Mutating a nanobody against Cmr5

The target is the bacterial CRISPR type III-B/RAMP module-associated protein Cmr5.

Target sequence: MSLTTRNKLEQGRAAMAYRYAEEGARLSKKKEYKSYVKKMPMMIKVNGLGAAVAFAFSKGAKNGEPSKDTPWGLIYHQLAEWVSTEKQLVSLGQKSFANALTELDSAQYRAVTNEVLALLNWMRRFSEGLIEGESEDI

Starting nanobody, numbered sequentially along the chain: QVQLVESGGGLVQAGGSLRLSCAASGSTSLIVFVGWYRQAPGKERELVAAILFGEGKAYYADSVKGRFTISRDNAKNTVYLQMNSLKPEDTAVYYCAALAINSPGFYWGQGTQVTVSS

This is the structural model for those sequences.
């Protein structure tokens, strides 16, 4: 991949990550959102993408569905939109994002994992700039 | 690394205009985002306007839409904030901030004071 092509790819991630972090900054629990975006890359590296996304699903649920009004639920939906609608790396159909990840082959799973980690890195940077202070929630 | 220098702040009467400049130097070719932030005494820092270099799209806080315009001049490595119809509530220190590919975080300028009198 050329340096120019990589720079354009990063510019696209940065643009969407800004919008996602701005949504997070509007949450009443914005400091938790910032904390969780900072933590999720390690969760993915240690436990795998599927487990990290299932955790976000569970922690972000209201009435059994991830809610955009919660920090984990918002992150879940943002990652789903990015990899499915924007990057078209995952086809959801009627499946939840967490379920669709279980059906990927190894090459697809690695590609989605790398893309999610790259996006989260930008989301972290923007969250640090848009959201003051730190959450005491660990 | 990137250094940012703001200029153009000052004292202005309500209804007046100012243009702030954010001149970037150093490794500027990788900048992907420049934002103008402001902070009034005792308040949280807020993003006022931003420009994303890849798509060239501008974003504005609701409190300044229609009054402020962010723009850039790539030849001069400078981002501008045109502030029209200024209100006393716009009084703050205005900071320029940038984010670059592979940077560890935001680069910040030192700030420029804007004071809007009645």
């Amino acid at each position: 991949m050329s340096l120019t092509t990589r720079n354009k790819l990063e510019q696209g991630r940065a643009a969407m990550a800004y919008r996602y972090a701005e949504e997070g900054a509007r949450l009443s629990k914005k400091k938790e959102y910032k904390s969780y975006v900072k933590k999720m890359p390690m969760m993915i590296k240690v436990n795998g993408l599927g487990a990290a996304v299932a955790f976000a699903f569970s922690k972000g649920a209201k009435n059994g569905e991830p809610s955009k009004d919660t920090p984990w639920g918002l992150i879940y939906h943002q990652l789903a939109e990015w990899v499915s609608t924007e990057k078209q790396l995952v086809s959801l159909g009627q499946k939840s994002f967490a379920n669709a990840l279980t059906e990927l082959d190894s090459a697809q799973y690695r590609a989605v994992t790398n893309e999610v980690l790259a996006l989260l890195n930008w989301m972290r940077r923007f969250s640090e700039g848009l959201i003051e202070g730190e959450s005491e929630d660990i | 690394q990137v250094q940012l220098v703001e200029s153009g702040g000052g004292l202005v009467q309500a209804g007046g205009s100012l243009r702030l400049s954010c001149a970037a130097s150093g490794s500027t070719s990788l900048i992907v985002f420049v934002g103008w932030y402001r902070q009034a005494p005792g308040k949280e820092r807020e993003l006022v306007a931003a420009i994303l270099f890849g798509e060239g799209k501008a974003y504005y806080a609701d409190s300044v839409k229609g009054r402020f315009t962010i723009s850039r001049d790539n030849a001069k490595n400078t981002v501008y904030l045109q502030m029209n119809s200024l209100k006393p509530e716009d009084t703050a220190v205005y900071y320029c901030a940038a984010l670059a590919i592979n940077s560890p975080g935001f680069y910040w300028g030192q700030g420029t004071q804007v004071t809007v009198s009645s």

All structures and binding effects described here are predicted by computation, not measured at the bench.

How should F33L+N102Y rank against the starting nanobody, our initial template?

Prediction: Below it. Binder F33 in CDR1 rests against target Y18 and F126, while binder N102 in CDR3 only grazes target R125. The mutant cannot be placed reliably, so its contacts are unknown. Leucine may fit those aromatic neighbours less well, though either mutation could be responsible.

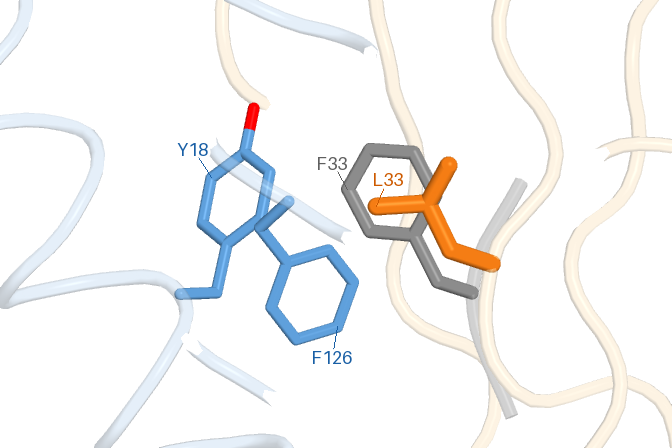
F33L is shown with the old side chain in gray, the new one in orange, and target Y18 and F126 in blue. Here and below, any dashes link polar atoms that lie close in one sampled model; only those that persist from model to model count as bonds in the text.

Does G54N+A100V make the nanobody a weaker binder?

Prediction: Yes, weaker. Binder G54 in CDR2 brushes target Q11, and binder A100 in CDR3 brushes target W122 and R125. Both mutations add bulk where room may be scarce, but there is no dependable model of the complex to confirm crowding.

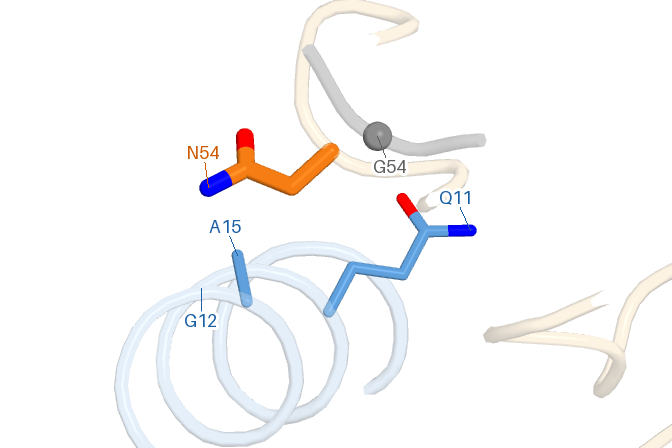
G54N is shown with target Q11, G12 and A15.

Would Y59D+N102D count as affinity maturation?

Prediction: Yes, computed affinity improves, and this design becomes the template. In CDR2, binder Y59 lies against target Y18; aspartate keeps that contact and adds a hydrogen bond to the tyrosine, despite the nearby negative charge of target E22. Binder D102 makes no lasting contact. The new bond is a plausible cause, but the two mutations are not tested apart.

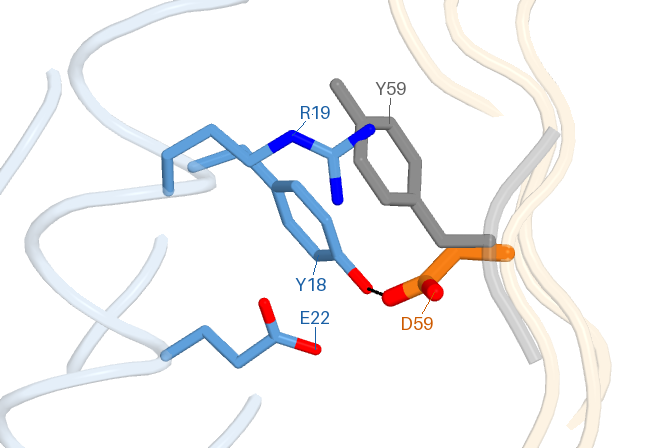
Y59D is shown with target Y18, R19 and E22.

Is there any binding benefit from A100L+S103Y?

Prediction: None; it is a large liability. In CDR3, binder position 103 keeps its backbone hydrogen bond to target R125, and position 100 goes from a glancing contact to a backbone bond with that arginine. Binder A50 also settles against target Y18. These contacts do not explain the loss.

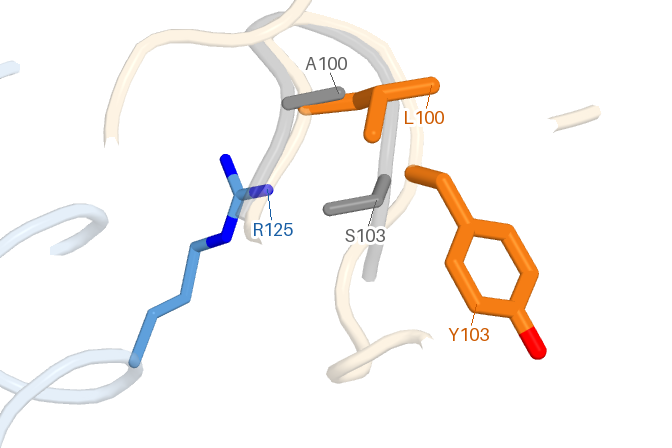
A100L+S103Y is shown with target R125.

What is the net effect on binding of F53L+F106Y?

Prediction: A net gain, and both mutations join the template. Binder position 53 in CDR2 has no stable contact before or after. In CDR3, binder F106 lies against target F126 and G129, whereas Y106 lies against target R125 and G129 and hydrogen bonds to the R125 backbone. Binder A100 gains a backbone bond to R125 too. The added hydroxyl may help anchor the loop, though F53L could contribute indirectly.

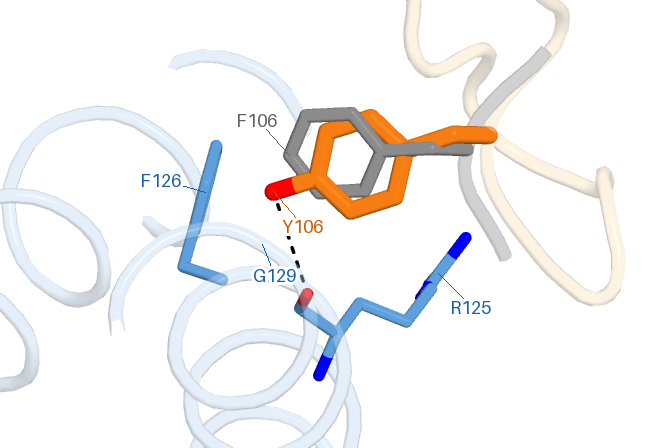
F106Y is shown with target R125, F126 and G129.

Where does A50F+I101L rank against this template?

Prediction: Far below it. Binder A50 in CDR2 just reaches target Y18. Binder I101 in CDR3 fits against target N7 and E10, and its backbone bonds to target R125. No reliable bound arrangement emerges for the mutant, so crowding by phenylalanine or a poorer leucine fit remains conjecture.

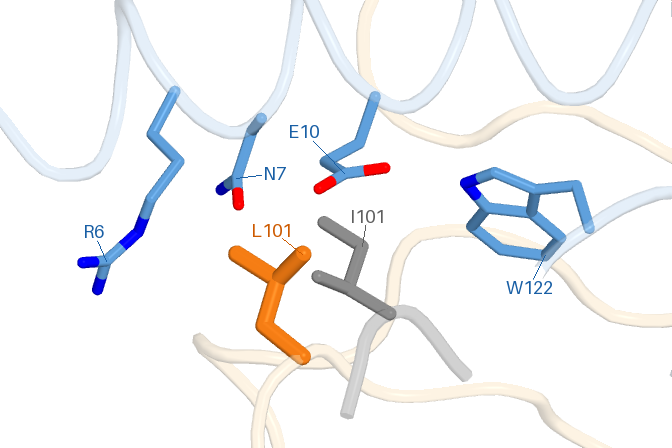
I101L is shown with target R6, N7, E10 and W122.

Might D59N+S103T weaken binding?

Prediction: Yes, greatly. Binder N59 loses the hydrogen bond and close packing with target Y18, while T103 keeps the backbone bond to target R125. Elsewhere in the binder, L47 comes off target Y18, and I101 loses its backbone bond to target R125 as P104 gains one. Removing the negative charge near target E22 might sound helpful, but the loosened hold on Y18 may matter more.

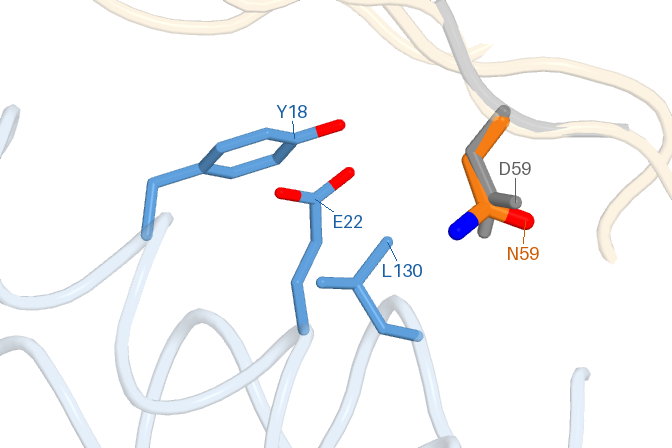
D59N is shown with target Y18, E22 and L130, the old binder overlaid on the new pose.

Would D59Y+Y106F mature affinity?

Prediction: No, it sharply erodes modelled affinity. Both binder positions revert to their starting residues, still touching target Y18 and G129 respectively but losing their hydrogen bonds. Binder Y37 gains packing with target G129. Since N102D and F53L are still present, the loss suggests that D59, Y106 or both matter to the template.

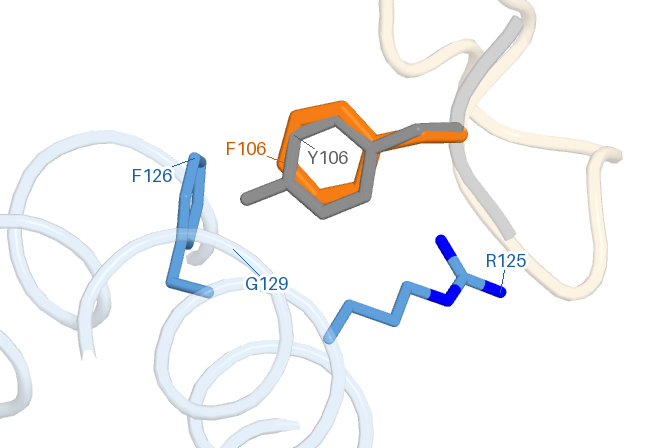
Y106F is shown with target R125, F126 and G129.

Does binding benefit from L99W+S103G?

Prediction: No, it suffers badly. Binder L99 in CDR3 nestles among target W122, R125 and F126, and binder S103 bonds through its backbone to R125. The mutant's placement is uncertain. Tryptophan may be too large here, and glycine may make the loop too flexible.

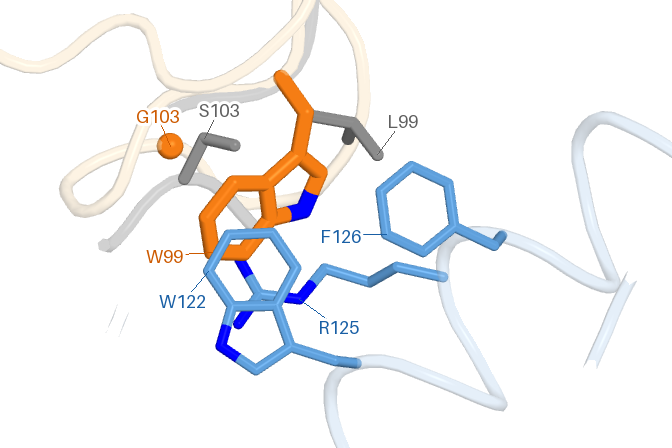
L99W+S103G is overlaid on the earlier design's pose, with target W122, R125 and F126.

What happens to binding overall with L52M+I101Y?

Prediction: A large net loss. Binder L52 in CDR2 covers target A15 and Y18, while binder I101 meets target N7 and E10. A longer chain and a broad ring may fit poorly in place of these branched side chains, but the model is too uncertain to show their contacts.

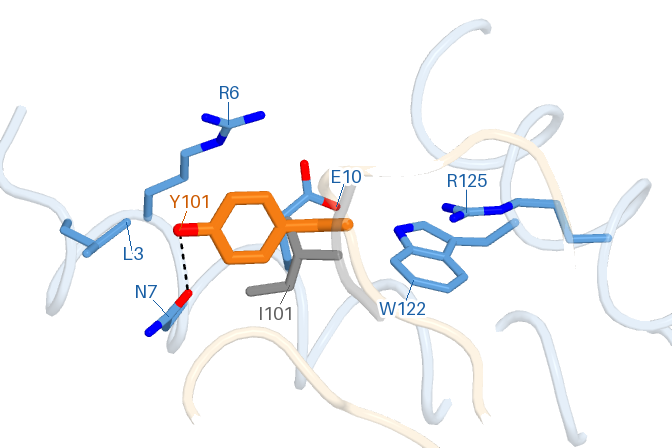
I101Y is shown with target residues including N7, E10, W122 and R125.

How should L52Y+D59I be ranked against the template?

Prediction: Far lower. Both original binder residues touch target Y18, and the mutant yields no trustworthy pose. Isoleucine cannot make aspartate's side-chain hydrogen bond, and tyrosine needs more room than leucine, so either could disturb this patch.

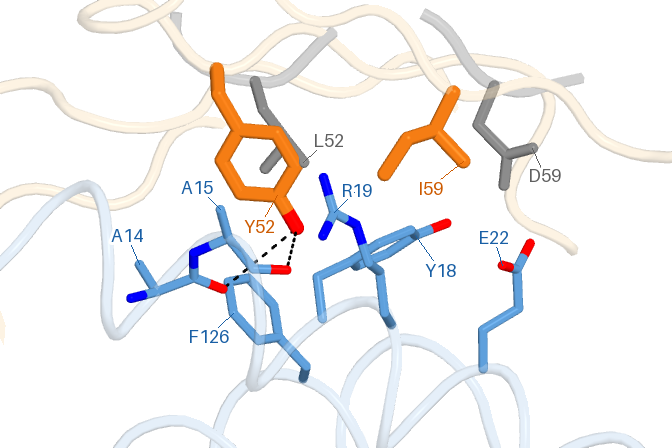
L52Y+D59I is shown with target residues including A15, Y18 and E22.

Is the nanobody a weaker binder with V32L+G54S?

Prediction: Yes, much weaker. Binder V32 in CDR1 contacts target Q11, A14 and W122; leucine loses A14. Binder position 54 now skims target A15 instead of Q11. Binder K57 gains a salt bridge to target E22, and binder F33 reaches target L130, but binder L47 and E44 lose their packing with target Y18 and E132 respectively. The larger residues may shift the interface at a cost the new contacts cannot repay.

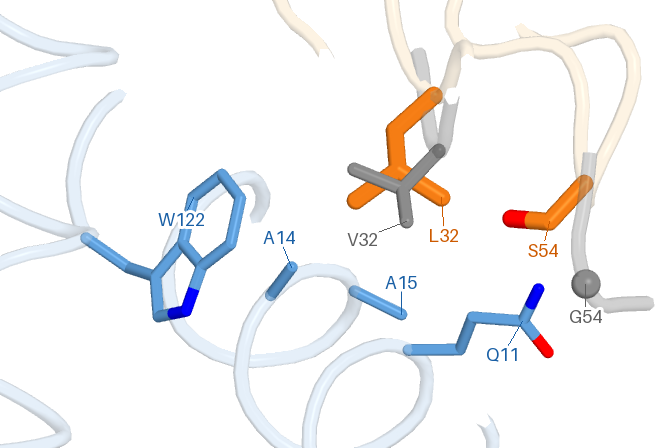
V32L+G54S is shown with target Q11, A14, A15 and W122.

Is I101M+D102S an affinity-maturing change?

Prediction: No, expected affinity falls. Binder M101 retains target N7 and E10 and adds Q11, but loses the backbone bond to target R125. Binder position 102 gives up its negative charge and its faint contact with that arginine. Either loss might outweigh the extra packing.

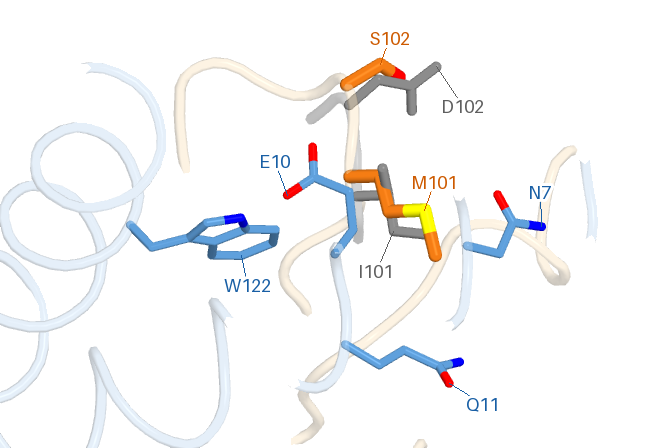
I101M+D102S is shown with target N7, E10, Q11 and W122.

Is anything gained in binding from L99F+Y106H?

Prediction: Nothing; it is a severe liability. Binder L99 and Y106 both lie along the target helix bearing R125, and the mutant cannot be positioned with confidence. Phenylalanine may not fit leucine's space, and the shorter histidine may miss tyrosine's hydrogen bond.

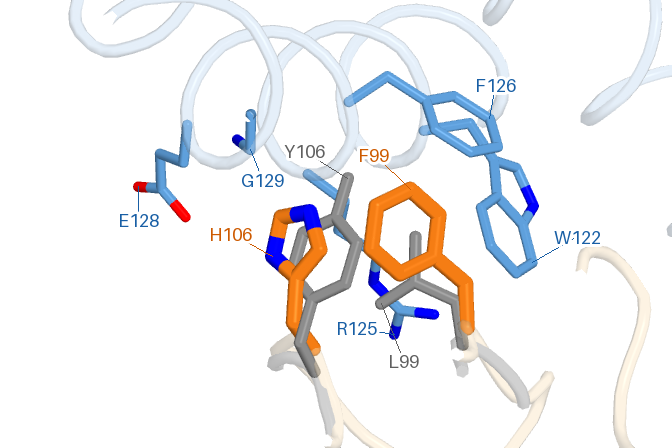
L99F+Y106H is shown with target W122, R125, F126, E128 and G129.

On balance, what does F33W+Y106V do to binding?

Prediction: It brings a large loss. The new contacts cannot be resolved. Tryptophan may overfill the space binder F33 occupies beside target Y18 and F126, while valine lacks the ring and hydroxyl that binder Y106 offers target R125.

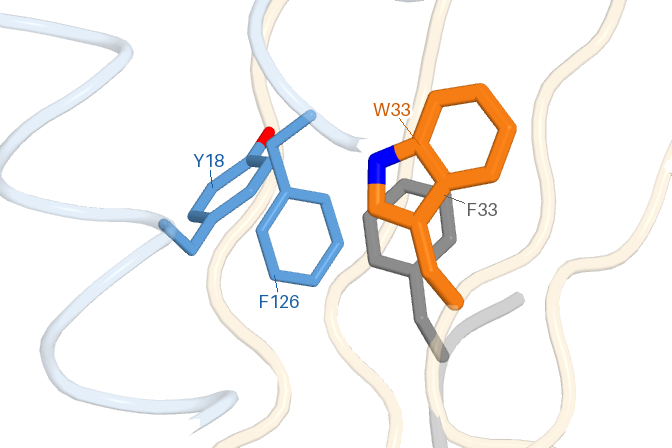
F33W is shown with target Y18 and F126.

Where should I101L+D102N stand relative to the template?

Prediction: Far beneath it. Binder L101 keeps target N7 and E10 and adds W122, but its backbone bond to target R125 is gone. Binder N102 loses aspartate's light touch on that arginine. As with methionine, added packing accompanies a lost bond, suggesting that isoleucine helps position the backbone, although both designs also remove the charge at 102.

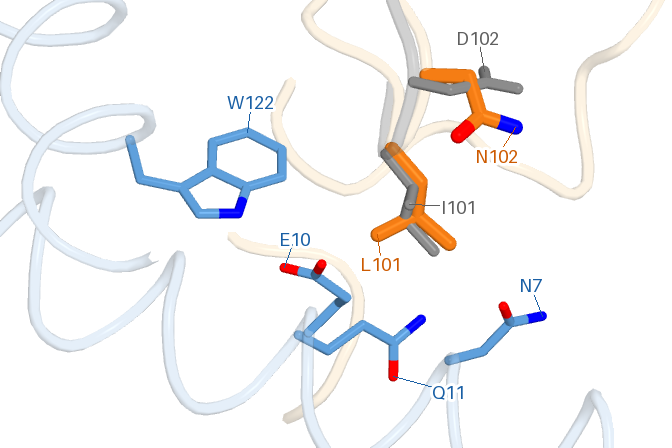
I101L+D102N is shown with target N7, E10, Q11 and W122.

Would S29V+G56N make this a weaker binder?

Prediction: Not weaker but stronger, and the design becomes the template. Neither binder position, 29 in CDR1 or 56 in CDR2, holds a steady contact before or after. Binder L30 gains packing against target N7, while binder A100 loses its backbone bond to target R125. An effect on loop shape is possible, but the contacts leave the cause open.

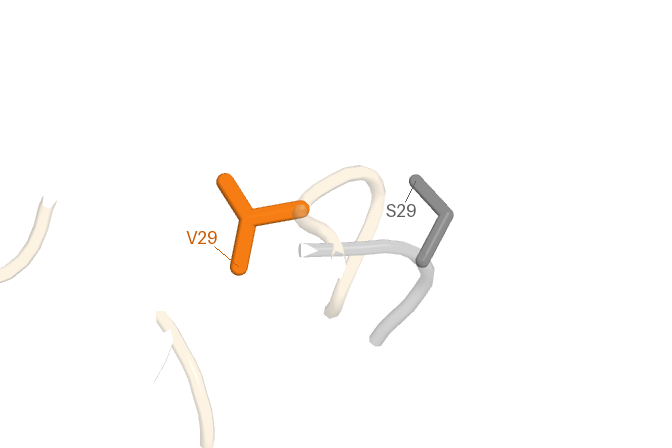
S29V is shown with the old binder overlaid on the new pose and no target residue near enough to draw.

The best design overall carries S29V+F53L+G56N+Y59D+N102D+F106Y. It is predicted to bind far better than the start, and its interface is modelled with confidence.

Final sequence: QVQLVESGGGLVQAGGSLRLSCAASGSTVLIVFVGWYRQAPGKERELVAAILLGENKADYADSVKGRFTISRDNAKNTVYLQMNSLKPEDTAVYYCAALAIDSPGYYWGQGTQVTVSS

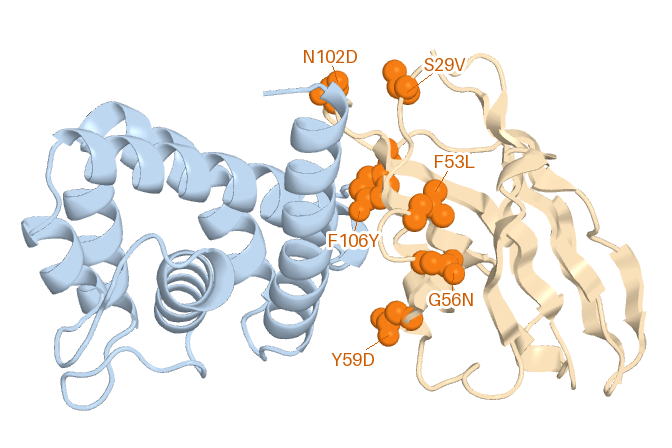
The final complex is shown with the target in pale blue, the binder in pale orange and the mutated side chains as orange spheres.

What, then, does Cmr5 want from a binder? Around target Y18, the predictions favor hydrophobic packing from binder F33, L47 and L52, with a hydrogen-bonding aspartate at 59. Along the target helix from W122 to G129, they favor compact aliphatic side chains at binder V32 and L99, a tyrosine at 106 that bonds to the target backbone, and CDR3 backbone bonds to target R124 and R125. Binder I101 links that helix to target N7 and E10, and the favored designs pair it with aspartate at 102.

The predictions disfavor designs that add bulk at binder positions 32, 33, 50, 52, 54, 99 or 100, replace I101, or give up the hydrogen bonds at 59 and 106. Because the mutations come in pairs, these preferences are inferences. Together they point toward preserving the existing hydrophobic fit and adding well-placed hydrogen bonds around it.